Designing a minibinder against a bacterial HU protein

A proline sits at the tip of the long, arginine-rich arm with which HU proteins grip DNA. The target here was a bacterial HU family DNA-binding protein, and the starting design was a helical minibinder of 63 residues.

Target sequence: MNKAEVIEAVARNLGSSRAEAERALGAVTDAISEGLMKDHDVAILGFGTFRRSVRKARTGINPATKEKIQIPESVGVTFRAGKALKDRL

Starting binder: MSEEEEERVFDVMDQAAYYFANWREHGMTSDEAYKEMLEFGKEELEDEEALEMFREFLEELRQ

All structures and binding effects described here were computed with a model, and none was measured. Each variant was made from the best design so far, called the reference, and compared with it. The first reference was the starting design, which could not be placed reliably on the target. Substitutions always refer to the binder.

Variant 1. Q15M+Y19R was predicted to be deleterious. These substitutions in helix 1 exchanged an amide for a hydrophobic chain and an aromatic ring for a positive charge. Neither design had a dependable binding geometry, so contacts could not explain the decline.

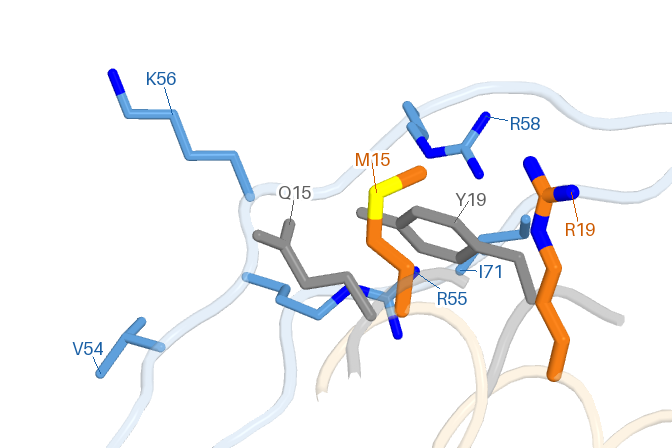
Q15M+Y19R near target R55, K56, R58 and I71, with old side chains in gray, new ones in orange and target residues in blue. These views use one predicted model apiece and draw its polar contacts as dashes; some don't hold up in repeat predictions, and the text doesn't count them.

Variant 2. E3D was predicted to be neutral. It shortened an acidic side chain at the start of helix 1 while preserving its charge. The binder's placement remained uncertain, and the reference stayed.

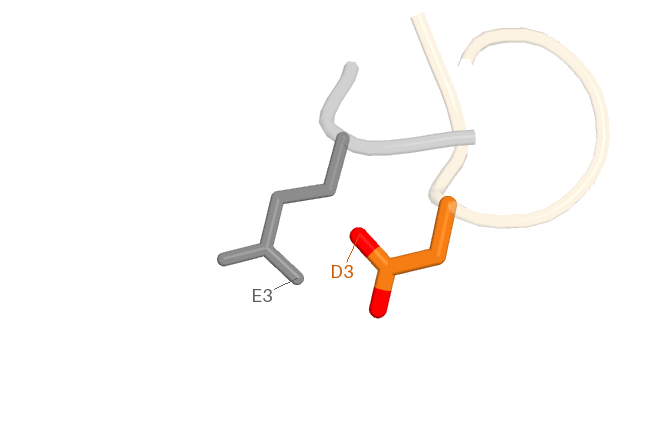
E3D, with no target residue close enough to be drawn.

Variant 3. With E43P, the modelled interface deteriorated. Proline lacks the backbone NH needed for helical hydrogen bonding and may have disturbed helix 2, although there were no trustworthy contacts to examine.

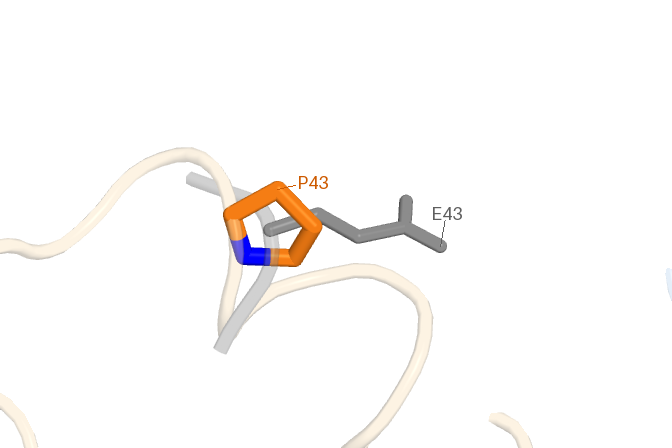
E43P, with the old binder laid onto the new pose and no target residue near enough to show.

Variant 4. Y18I was predicted to be damaging. Helix 1 lost an aromatic ring and a hydroxyl in exchange for a branched aliphatic group. With the pose still unresolved, no particular lost interaction could be blamed.

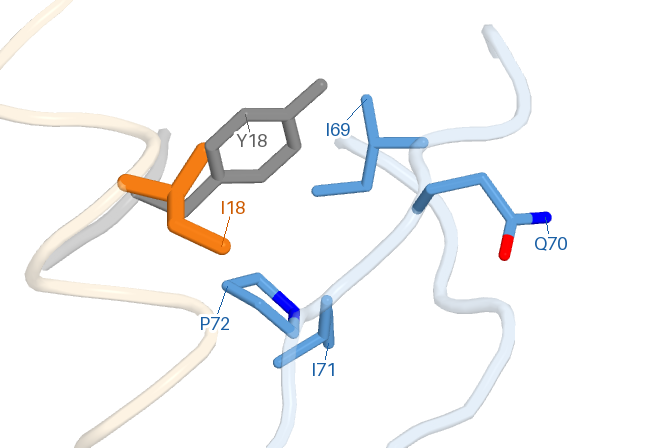
Y18I near target I69, Q70, I71 and P72, with the old binder laid onto the new pose.

Variant 5. E6Y was predicted to be tolerated, with no real gain. Replacing an acid with an aromatic residue early in helix 1 left the binder without a defined position, and the substitution was not kept.

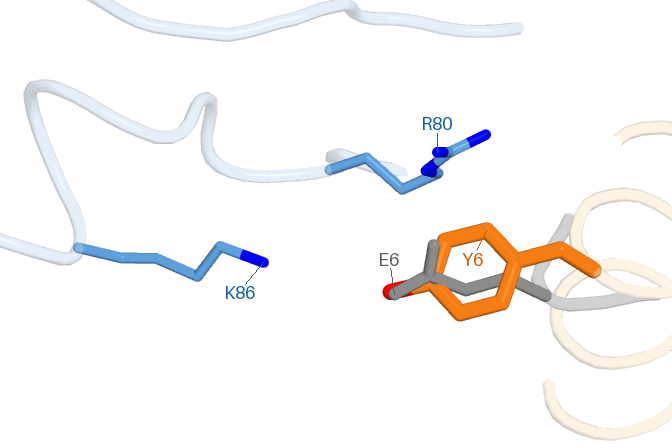
E6Y beside target R80 and K86.

Variant 6. For Y19W+F40V, the prediction was deleterious. The pair enlarged a ring in helix 1 and removed one from helix 2. No reliable pose emerged, and the two effects could not be separated.

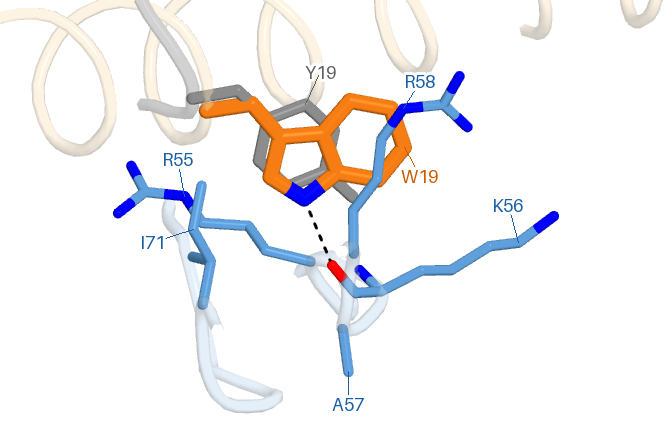
Y19W near target R55, K56, A57, R58 and I71.

Variant 7. Y18K+E43R made the modelled interface deteriorate. Each helix gained a positive charge, which might have been unwelcome on a basic target, but the placement was too uncertain to confirm this.

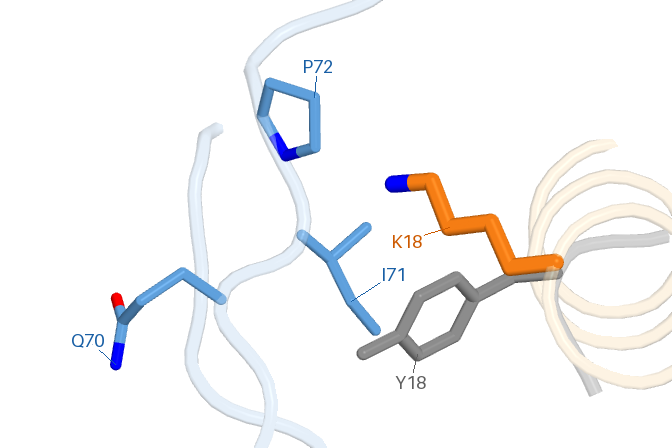
Y18K near target Q70, I71 and P72, with the old binder laid onto the new pose.

Variant 8. N22F was predicted to be beneficial. Where the asparagine design had no settled pose, this one did, with the new ring in helix 1 resting against target I69, Q70, I71 and P72. Covering this largely nonpolar patch probably helped to locate the binder. The variant became the reference.

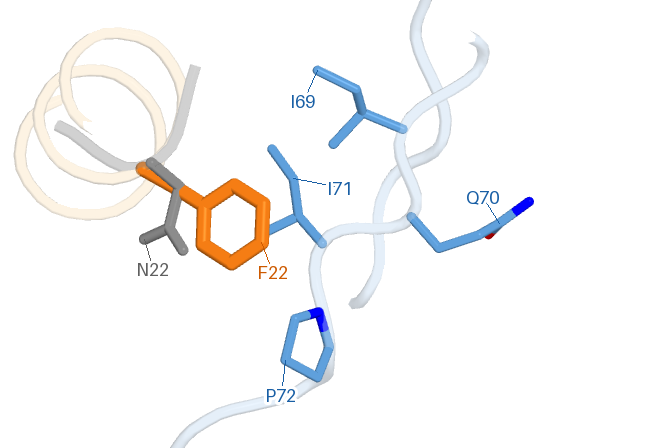
N22F with target I69, Q70, I71 and P72.

Variant 9. D14N+Y19K+M28L+E32I was predicted to be severely damaging. In the reference, binder D14 formed a salt bridge with target R55, hydrogen-bonded to S53 and touched T78. Binder Y19 hydrogen-bonded to the target's K56 backbone and lay against K56, R58 and I71. Binder M28, in the loop, and E32, in helix 2, both met target P63, the proline at the arm's tip. The variant had no reliable pose. Removing an acid and adding a lysine beside basic target residues was a plausible cause, though no substitution was isolated.

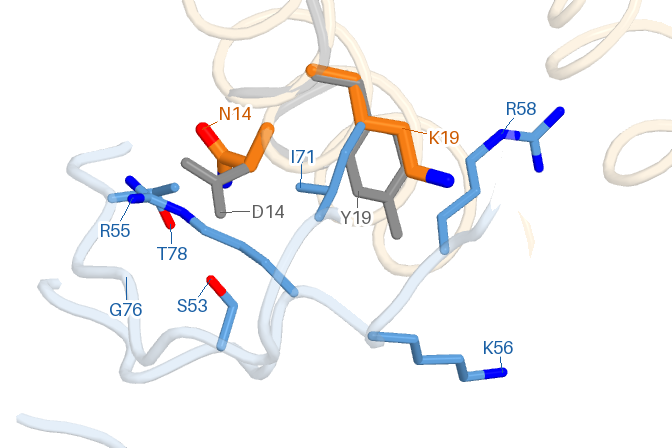
D14N+Y19K near target S53, R55, K56 and R58, with the variant laid onto the earlier design's pose.

Variant 10. With E3D+E7D+W23Y+K42L, the modelled interface improved greatly. Binder E3 had made no lasting contact, and E7 had only grazed target R51 and R80. Both aspartates now formed salt bridges with R80, and D7 also leaned on R51. At the other end of helix 1, Y23 kept the tryptophan's packing against target G60, I69 and I71 and added a hydrogen bond to R58. Position 42, in helix 2, had no steady target contact as either residue.

Elsewhere, binder M28 reached target I69, while binder E6 lost its salt bridge to target R80 and binder D14 its hydrogen bond to target S53. The new polar pairings probably outweighed these losses, but the credit belonged to the set, especially as E3D alone had been neutral in the starting design. All four substitutions were carried forward.

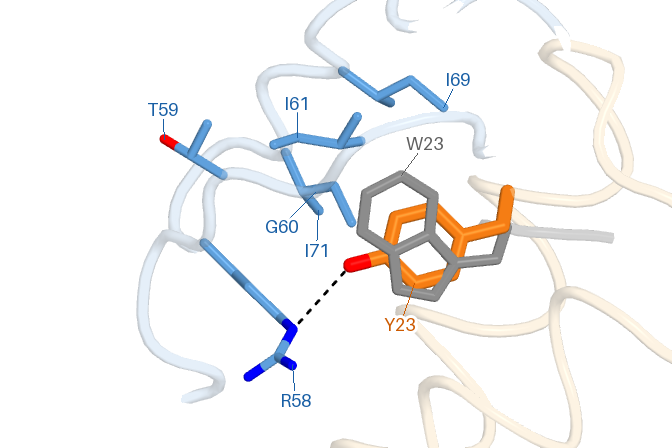
W23Y among target R58, G60, I69 and I71.

Variant 11. D7N+D11A+Q15L+G27L was predicted to be strongly deleterious. Binder D7 and D11 had formed salt bridges with target R80 and R51, respectively. Binder Q15 had rested on target R55 and hydrogen-bonded to the K56 backbone, while G27, in the loop, had only brushed target N62. The binder no longer took a dependable position, plausibly because helix 1 had been stripped of charged and polar partners for the target's strands.

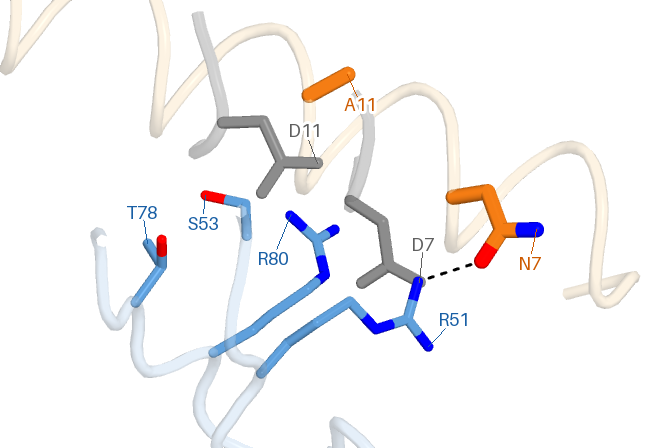
D7N+D11A near target R51, S53, T78 and R80.

Variant 12. Under Q15W+Y19F, the modelled interface deteriorated sharply. Both original side chains had hydrogen-bonded to the backbone of target K56, with binder Q15 also contacting target R55 and binder Y19 contacting target R58 and I71. The variant could not be placed with confidence. Phenylalanine lacks the hydroxyl and tryptophan is much bulkier than glutamine, so lost hydrogen bonding, crowding or both may have been responsible.

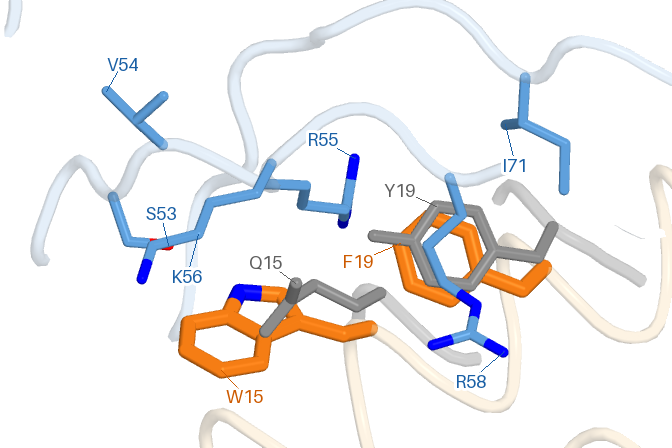
Q15W+Y19F near target R55, K56, R58 and I71.

Variant 13. D3S+Y19H was predicted to be deleterious. Binder S3 made a backbone hydrogen bond with target R80 in place of the aspartate's salt bridge. Binder H19 preserved the bond to the target's K56 backbone and the contacts with R58 and I71, but no longer packed against K56. Binder E6 switched its salt bridge from target K86 to R80, and binder D14 regained its bond to target S53. These adjustments apparently did not make up for the lost charge and smaller ring.

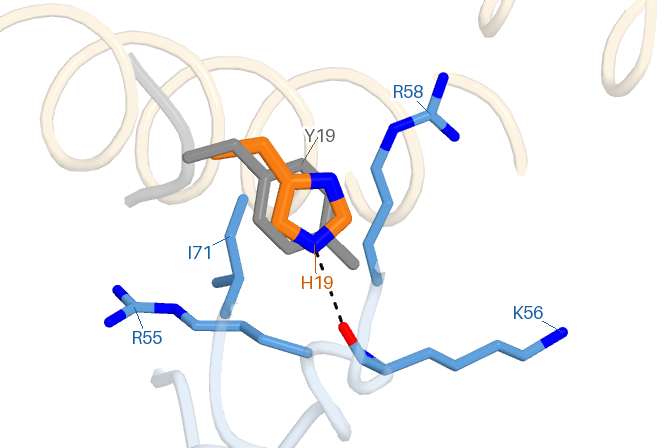
Y19H beside target R55, K56, R58 and I71.

Variant 14. F10L+F22A was predicted to be highly advantageous. In helix 1, L10 contacted target T78 and R80 just as the phenylalanine had. Binder A22 still touched target I71 but gave up I69 and P72. The contacts did not explain the gain; smaller side chains may have let the helix seat more comfortably. The ring that had helped at position 22 was evidently dispensable in this setting. Both substitutions entered the reference.

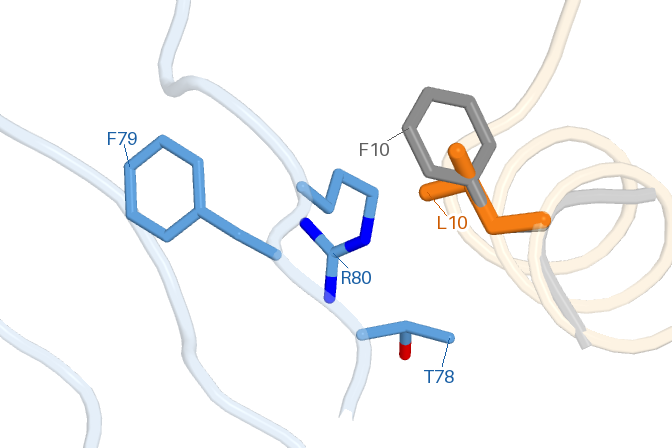
F10L beside target T78, F79 and R80.

Variant 15. The prediction for E6L+D7K+L10A+Y19F was strongly damaging. Binder L6 and A10 made no steady contacts, so the salt bridge to target K86 and their packing on target T78 and R80 disappeared. Binder K7 still touched target R51 but paired with target D41 instead of R80, and binder D3 also lost R80. Binder F19 packed against target K56, R58 and I71 without the backbone hydrogen bond. Binder D14 again bonded to target S53, but the release of R80 and the missing hydroxyl probably mattered more.

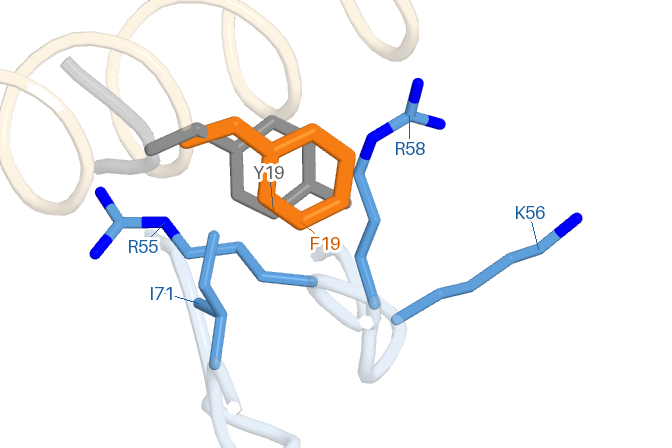
Y19F beside target R55, K56, R58 and I71.

Variant 16. With D3E+L10Y+D14Q+Q15H, the modelled interface deteriorated markedly. Binder E3 lost hold of target R80, and binder Y10 touched R80 but no longer T78. Binder Q14 stayed on target T78 without the salt bridge to R55. Binder H15 remained against target R55 but hydrogen-bonded to S53 instead of the K56 backbone.

The changes spread along helix 1. Binder E6 moved from target K86 to R80, and binder D11 traded its salt bridge with target R51 for a hydrogen bond to S53. Binder Y19 gained contact with target R55, while binder Y18 lost its bond to the target's P72 backbone. The weakened charge pairing was a likely cause, and the reference was retained.

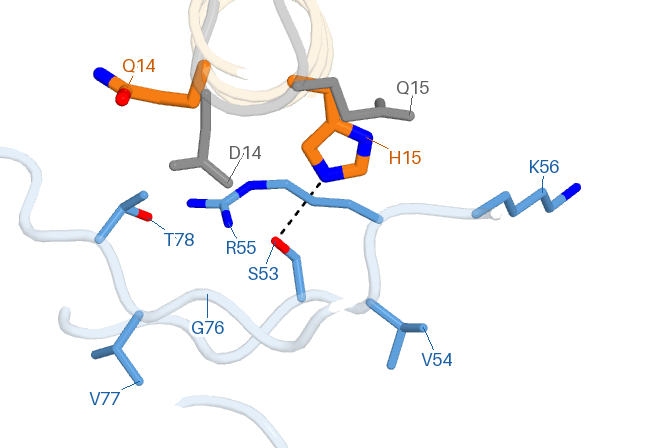
D14Q+Q15H near target S53, R55, K56 and T78.

The best design overall was variant 14, which differed from the start by E3D+E7D+F10L+N22A+W23Y+K42L. It was predicted to bind far better than the start, with a confidently modelled interface.

Final binder: MSDEEEDRVLDVMDQAAYYFAAYREHGMTSDEAYKEMLEFGLEELEDEEALEMFREFLEELRQ

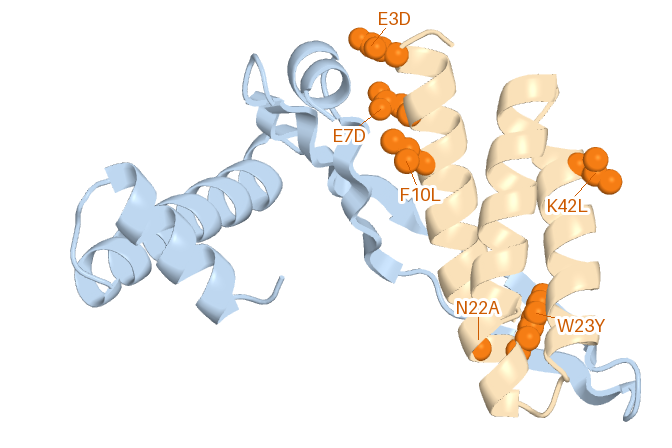
The final complex, with the target in pale blue, the binder in pale orange and side chains that differ from the start as orange spheres.

For this target, the predictions favored a helix with an acidic first half. Binder D3 and D7 paired with target R80, E6 with K86, D11 with R51 and D14 with R55. Among these acids, a medium-sized hydrophobic residue, binder L10, covered target T78 and R80.

Further along, the favored side chains combined packing with hydrogen bonding. Binder Q15 and Y19 bonded to the target's K56 backbone, Y18 to the P72 backbone and Y23 to R58. The three tyrosines and the small A22 gathered around target I71. Binder H26, M28 and E32 met the end of the target's arm around N62, P63 and I69, and binder F40 lay against target R58.

The predictions argued against neutralizing or reversing the acids at positions 3, 7, 11 and 14, replacing Q15, Y18 or Y19, and putting proline into helix 2. Most of these changes were tested in combination, so the overall pattern was better supported than any single position.